Sequence replacements in a minibinder against a putative transcription regulator

The target was a putative transcription regulator containing an HTH domain, from Cytophagales.

Target sequence: MKWNKVITTEQEYFKVLKRLDEIFHAHPDTLEGMEAELLVTLVEKWESQNYPIKALDPIDAIKEGMVVKGLKDKDLVEAIGSKSGVSQILNRKRYLTVEMIRRLSDLLNISVEVLIQPYELNGNKELETSH

Starting binder sequence: GVVEEIEALIEEFRRKMDKKLRYLREAVRRLAEAEDEDEREEAIEDIEWILRVMQHMPRGFVVAVERALEDDERRRRGGGRPRR

Co-folded model of the target and the binder:
């Protein structure tokens, strides 16, 4: 069976995943192998459009960068200004400044675009919205 | 209820993953036993293909569980007040 359309509903997405599970092992030169390739492409398109990867929070990105480079809190002091400042930033008690972002970008090799993204501080008031 | 639905989804995910791992191990074995460049390339292509398919399994599973939870919440609100 061949698929001639894009996935338009989540129910179709699950049906495509089920069919893919049934035929993924088929040789690429067979009709089922060619179908499997189409199905993977359809799944990839649906997922990119409907379940995009969540953007990294700047504080989570900093923590991940520290792990990757083997750095401890003390190693951030020059970028942030003080030991207490490092604690406040990492515990989401203070916002990053533009200068901190530049220094942390260099130190951790993290894009400025990631570090400038908005994030919430711990203990932020709940948004007052019209419910 | 929703607990049984999620447990069924967990079990289905396990079975599907085990199936993918069996085919992956076989492709790796063929790579180890390859005697010429064509056999080696075919085994590598199979490994890469299986990995490409496998990478969509966690997403499908997460979405399925999230929808089961959302559907349960709607049933409790729309059908009156279940006690759970």
């Amino acid at each position: 069976m061949k698929w001639n359309k894009v996935i338009t509903t989540e129910q179709e997405y699950f049906k495509v995943l089920k069919r893919l599970d049934e035929i993924f092992h088929a040789h690429p030169d067979t009709l089922e192998g060619m179908e499997a390739e189409l199905l993977v492409t359809l799944v990839e398109k649906w997922e990119s459009q409907n379940y995009p990867i969540k953007a990294l929070d700047p504080i989570d990105a900093i923590k991940e960068g520290m792990v990757v480079k083997g750095l401890k809190d003390k190693d951030l002091v020059e970028a942030i200004g003080s030991k207490s400042g490092v604690s406040q930033i990492l515990n989401r008690k203070r916002y990053l400044t533009v200068e901190m972002i530049r220094r942390l970008s260099d130190l951790l090799n993290i894009s400025v675009e990631v570090l400038i993204q908005p994030y919430e501080l711990n203990g932020n008031k709940e948004l007052e919205t019209s419910h | 209820g929703v607990v049984e639905e999620i447990e069924a989804l967990i079990e289905e995910f396990r079975r599907k993953m085990d199936k993918k791992l069996r085919y992956l191990r076989e492709a790796v074995r063929r790579l180890a036993e390859a005697e010429d460049e064509d056999e080696r390339e075919e085994a590598i292509e199979d490994i890469e293909w299986i990995l490409r398919v496998m990478q969509h399994m966690p997403r499908g599973f997460v979405v399925a569980v999230e929808r089961a939870l959302e559907d349960d919440e709607r049933r409790r609100r729309g059908g009156g007040r279940p006690r759970r």

All structures and all effects of sequence changes were computed predictions, not measurements.

(1) The first mutant carried E11R, at a helix 1 position of the binder with no stable target contact. Relative to the starting design, predicted binding was essentially unchanged. Arg11 did not engage the target either, which probably explained why the charge reversal mattered little. The starting design was retained.

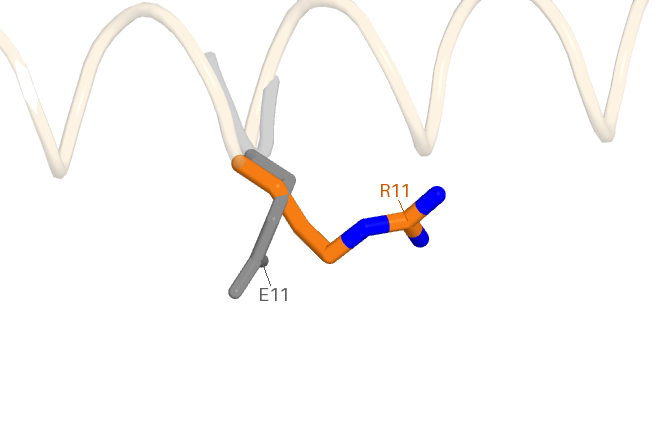
E11R, with the old side chain gray and the new one orange; target residues, blue in other close-ups, were too distant to draw. Here and below, any dashes link polar atoms that lie close in one sampled model; only those that persist from model to model count as bonds in the text.

(2) W49Y and R67V altered binder helix 2. Trp49 had hydrogen-bonded to the backbone of target Phe24 and rested against Ala36, Glu37 and Val40, while Arg67 had formed a salt bridge with target Glu10. In this mutant, modelled binding was far weaker than in the starting design, and both replacements were dropped. The binder could not be placed reliably, so the loss of either anchor may have been responsible.

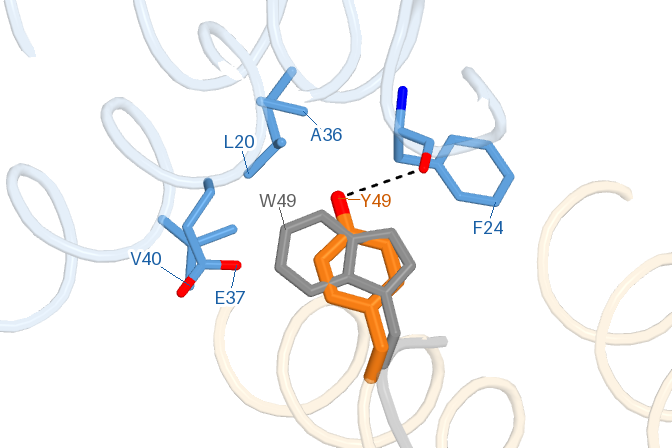
W49Y with target Leu20, Phe24, Ala36, Glu37 and Val40.

(3) K16R and Y23K replaced a lysine touching target Asp21 and a tyrosine lying against target Phe24 and His25. The pair was predicted to lower affinity and was discarded. Binder Arg16 reached target Lys18, both it and binder Lys19 formed salt bridges with Asp21, and Lys23 kept the tyrosine's partners. The added charge pairing may not have compensated for the lost aromatic ring, although neither replacement was tested alone.

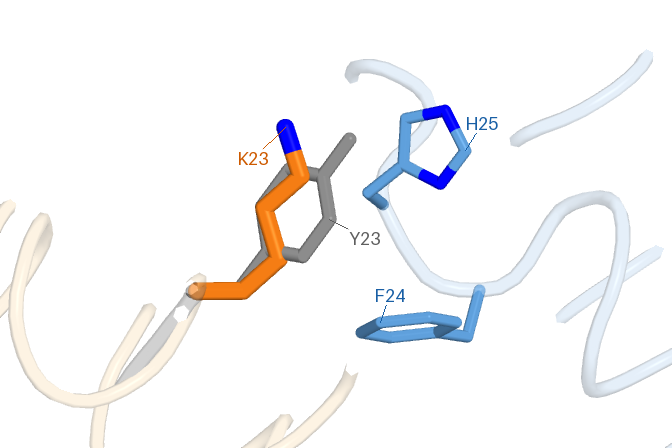
Y23K with target Phe24 and His25.

(4) K20A shortened a helix 1 lysine that had formed a salt bridge with target Asp21 and leaned on Phe24. Predicted binding improved, making this the best design so far. Ala20 only grazed Phe24; elsewhere, binder Val63 gained contact with target Tyr13, and binder Arg67 kept only its salt bridge to target Glu10. Removing a long, charged side chain beside an aromatic ring possibly let the helices settle more favorably.

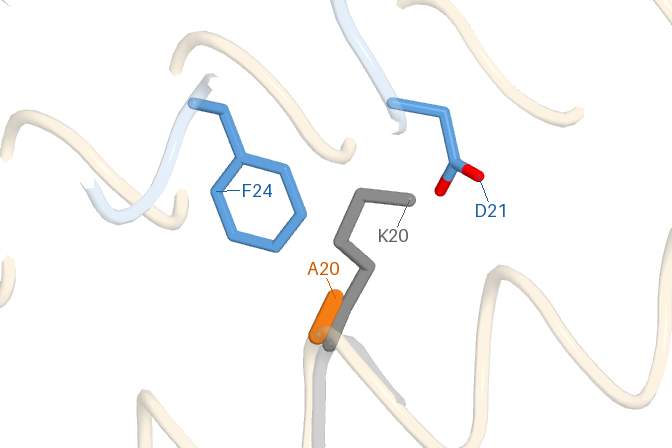
K20A with target Asp21 and Phe24.

(5) K16R was next combined with V53L. Binder Lys16 had touched target Asp21, and Val53 had sat against target Leu20 and Phe24. The computed association was weaker than in the best design so far, and neither was kept. Both new residues retained the old partners, so the contacts did not explain the decline.

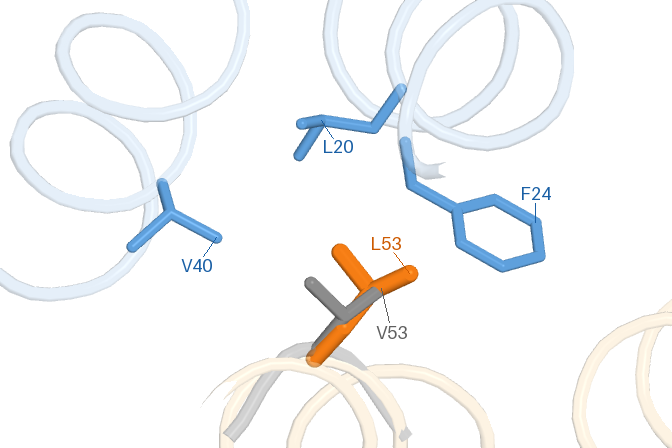
V53L with target Leu20, Phe24 and Val40.

(6) R67L replaced the binder arginine paired with target Glu10. The mutant was predicted to have lower affinity and was rejected. Leu67 touched target Glu10 and Phe14, while binder Val63 lost contact with Glu10. Nonpolar contact apparently did not make up for a positive charge facing this carboxylate.

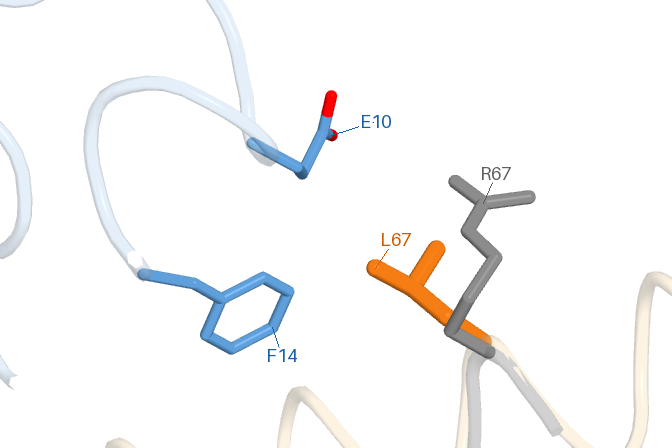
R67L with target Glu10 and Phe14.

(7) E45R and P58Y changed two helix 2 residues, neither in stable contact with the target. Predicted binding improved, and both joined K20A in the best design so far. The new side chains also stayed off the target, but binder Met57 gained contact with target Leu20 and Asp21, and binder Arg59 hydrogen-bonded to the backbone of target Tyr51. Binder Arg52 lost its salt bridge to target Glu37, and binder Val63 left target Glu10 and Tyr13. Removing proline may have regularized the helix, or Arg45 may have suited the acidic target surface; their contributions were not separated.

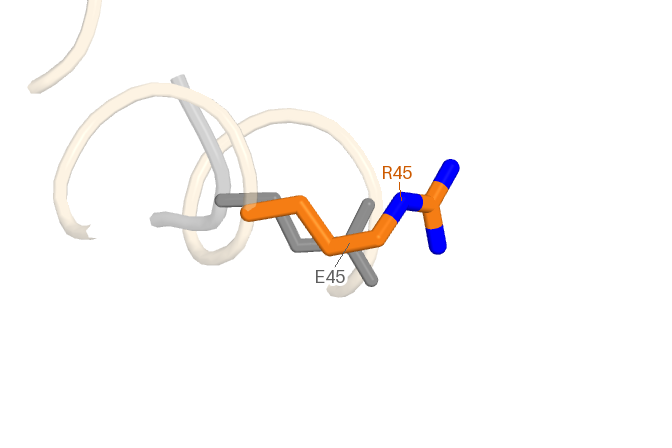
E45R, with no target residue near enough to draw.

(8) H56L and M57F replaced neighboring binder residues. His56 had touched target Val43 and hydrogen-bonded to Glu44 and Glu47, and Met57 had lain against target Leu17, Leu20 and Asp21. Modelled binding was about as strong as in the best design so far, which was retained. Leu56 met target Val40, Val43 and Glu44, and Phe57 met target Leu20, Asp21 and Phe24. Added hydrophobic contact may have offset the lost hydrogen bonds.

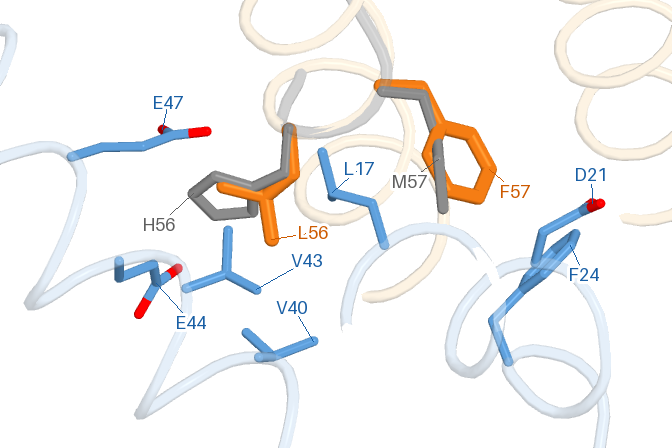
H56L and M57F with target Leu17, Asp21, Phe24, Val40, Val43, Glu44 and Glu47.

(9) R59P replaced an arginine that had lain along target Glu47 and Tyr51 and hydrogen-bonded to the latter's backbone. It was predicted to lower affinity greatly and was discarded. Pro59 touched only Glu47, and binder Met57 lost target Leu20 and Asp21. Proline, which lacks a backbone amide hydrogen, probably distorted the helix as well as removing the reach to Tyr51.

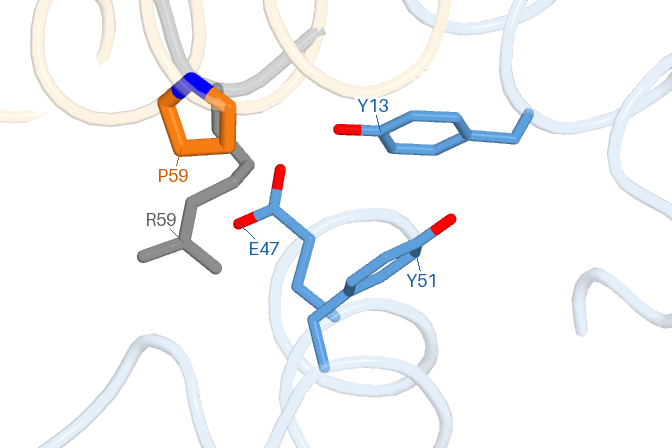
R59P with target Tyr13, Glu47 and Tyr51.

(10) V28L enlarged a helix 1 residue with no persistent target contact. Predicted binding stayed about the same, and the replacement was not adopted. Leu28 likewise lay outside the interface, where an extra methylene was presumably easy to accommodate.

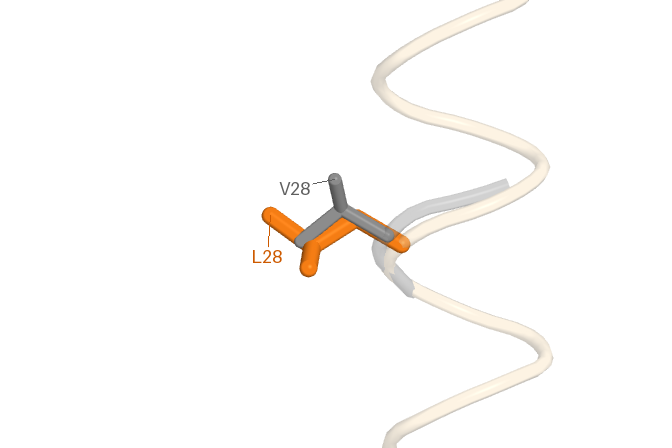
V28L, with no target residue within drawing distance.

(11) K16L and R59F put nonpolar residues in place of the lysine beside target Asp21 and the arginine beside target Glu47 and Tyr51. This mutant was computed to bind more weakly than the best design so far and was dropped. Both positions kept their neighbors, but Phe59 could not supply the hydrogen bond to Tyr51. That loss, or reduced positive charge near acidic residues, may have outweighed a new salt bridge from binder Lys19 to target Asp21.

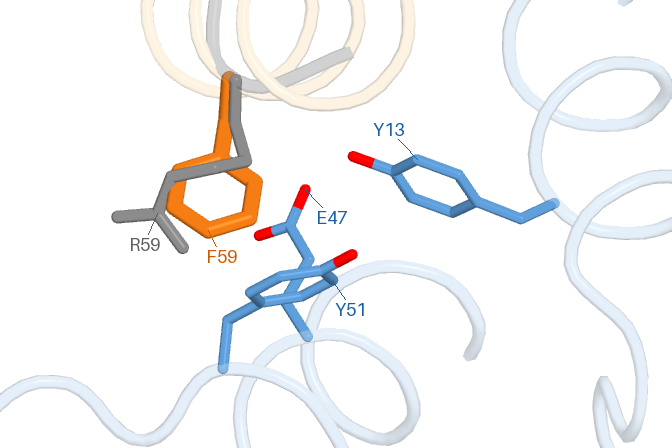
R59F with target Tyr13, Glu47 and Tyr51.

(12) Y23Q and H56F replaced the tyrosine against target Phe24 and His25 and the histidine bonded to target Glu44 and Glu47. The pair was predicted to reduce affinity sharply and was rejected. Gln23 kept the same partners, whereas Phe56 reached target Val40 but made no hydrogen bonds. Binder Arg52 and Val53 lost target Val40 and Leu20, respectively, and binder Arg59 lost its bond to target Tyr51. Because leucine had been tolerated at position 56 alongside M57F, phenylalanine's bulk or the missing ring at 23 seemed likelier causes than the loss of histidine's hydrogen bonds alone.

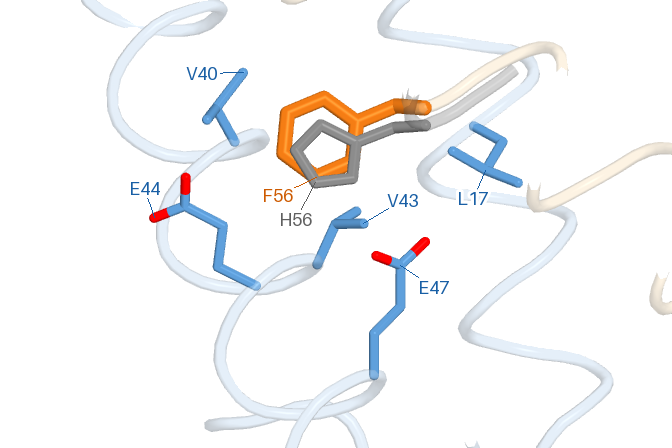
H56F with target Leu17, Val40, Val43, Glu44 and Glu47.

(13) Y23F removed the hydroxyl from the ring facing target Phe24 and His25, and E66Q neutralized a binder residue without stable target contact. Predicted binding remained much the same, and neither was carried forward. Phe23 preserved the tyrosine's contacts and Gln66 gained none, suggesting that the hydroxyl was dispensable.

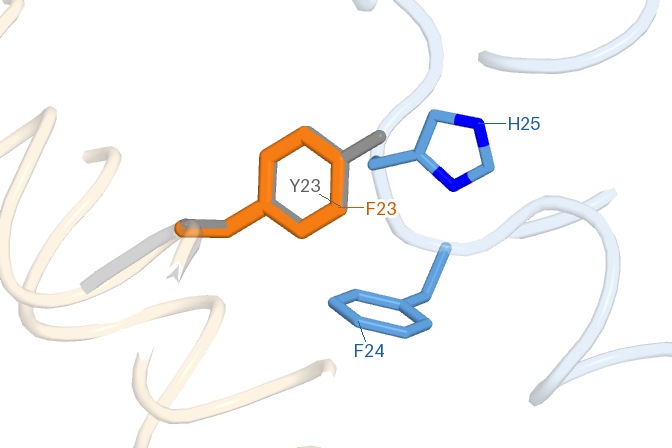
Y23F with target Phe24 and His25.

(14) V53E and R59L replaced the valine against target Leu20 and Phe24 and the arginine against target Glu47 and Tyr51. Modelled binding was far weaker than in the best design so far, and the mutant was discarded. No reliable bound arrangement emerged. A carboxylate on a hydrophobic patch of an acidic surface was plausibly costly, though losing Arg59 may also have contributed.

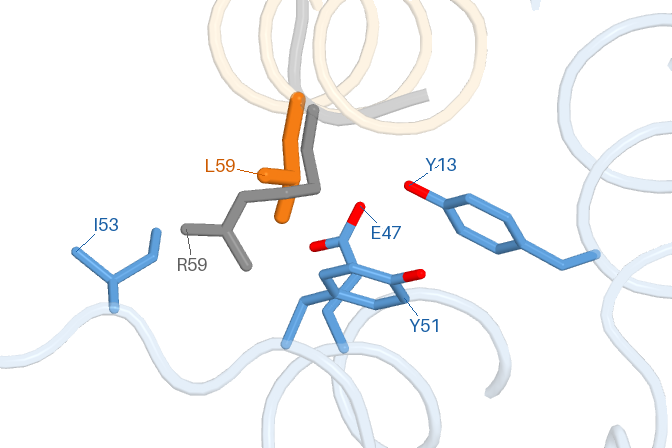
R59L with target Tyr13, Glu47, Tyr51 and Ile53.

(15) V63M lengthened a binder side chain that had touched target Phe14 and Tyr51. It was predicted to lower affinity and was not kept. Met63 additionally reached target Glu10, Tyr13 and Trp46, but the backbone of binder Gly60 lost its hydrogen bond to Tyr13. The longer side chain may have disturbed the close fit nearby.

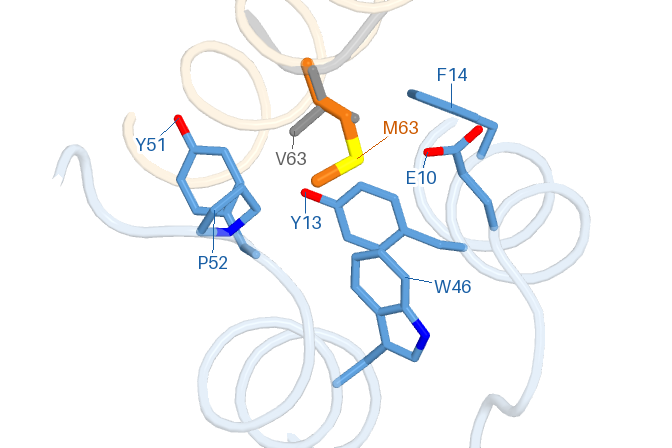
V63M with target Glu10, Tyr13, Phe14, Trp46, Tyr51 and Pro52.

(16) V63W placed an indole at the same site beside target Phe14 and Tyr51. Predicted binding deteriorated, so valine was retained. Trp63 added a hydrogen bond to target Glu10 and contacts with Trp46 and Asn50, while binder Arg59 exchanged its bond to target Tyr51 for a salt bridge with Glu47. As with methionine, extra bulk appeared to gain contacts at a neighbor's expense.

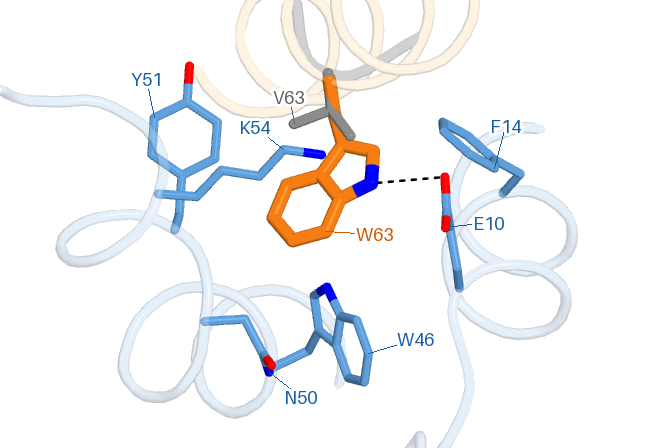
V63W with target Glu10, Phe14, Trp46, Asn50, Tyr51 and Lys54.

(17) Y23F was paired with R52Q. Binder Tyr23 had faced target Phe24 and His25, and Arg52 had touched target Val40 and formed a salt bridge with Glu44. The mutant was expected to bind about as strongly as the best design so far, which stayed in place. Phe23 kept its partners, and Gln52 left Val40 but hydrogen-bonded to Glu44, suggesting that a neutral donor could serve here.

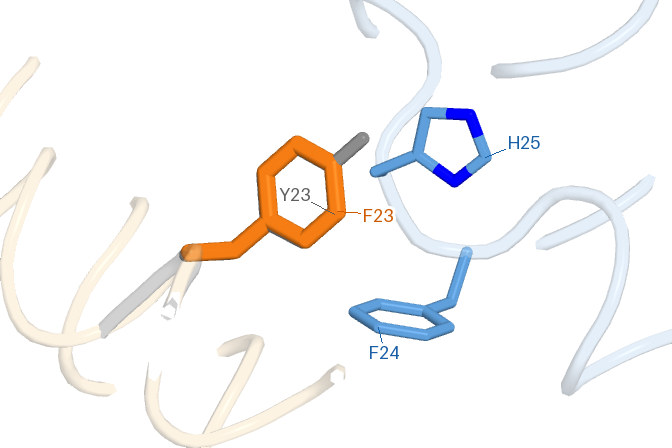
Y23F beside target Phe24 and His25.

(18) K19R was paired with R52H. Binder Lys19 had hydrogen-bonded to the backbone of target Asp21 and rested on Phe24, while Arg52 had engaged target Val40 and Glu44. The pair was predicted to lower affinity and was rejected. Arg19 added a salt bridge to Asp21 but left Phe24, which binder Ile50 now touched. His52 hydrogen-bonded to Glu44 as the tolerated glutamine had, tentatively implicating position 19.

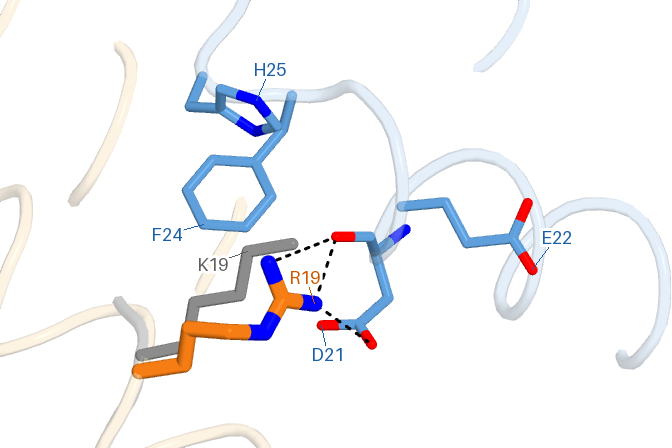
K19R with target Asp21, Glu22, Phe24 and His25.

The best design overall was mutant 7, carrying K20A, E45R and P58Y. It had a confidently modelled interface and was predicted to bind far better than the starting design.

Final binder sequence: GVVEEIEALIEEFRRKMDKALRYLREAVRRLAEAEDEDEREEAIRDIEWILRVMQHMYRGFVVAVERALEDDERRRRGGGRPRR

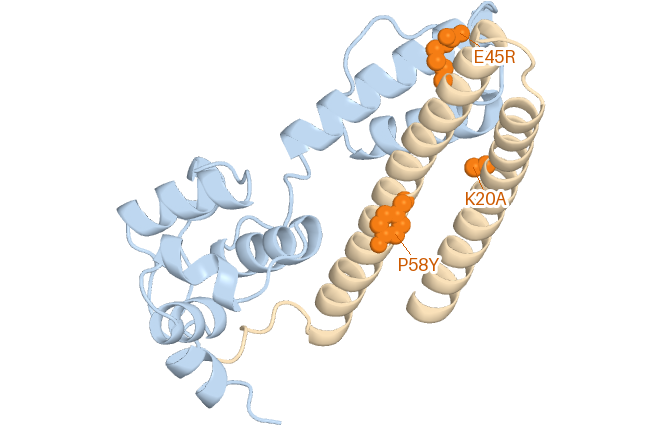
The final complex, with the target pale blue, the binder pale orange and side chains differing from the start as orange spheres.

Overall, the predictions favored a binder that covered the target's hydrophobic residues and offered positive charges or hydrogen-bond donors to the surrounding acids. On binder helix 2, Trp49, Val53 and Met57 covered the region around target Leu20, Phe24 and Val40, while the small Gly60, Val63 and Ala64 fitted against target Tyr13, Phe14 and Tyr51. Binder Arg59 reached target Glu47 and the Tyr51 backbone, Arg67 paired with target Glu10, and His56 and arginine or glutamine at 52 served target Glu44; Leu56 with Phe57 was a comparable alternative. On helix 1, the predictions favored Lys19, alanine at 20 and an aromatic ring at 23, all near target Phe24. Away from direct contact, they favored binder Arg45 and Tyr58 together. They disfavored proline at 59, bulk at 63 and leucine at 67 and, on the evidence of paired replacements only, changes to Lys16, Trp49 or Val53 and phenylalanine at 56. Additional contacts or salt bridges did not by themselves signal stronger predicted binding.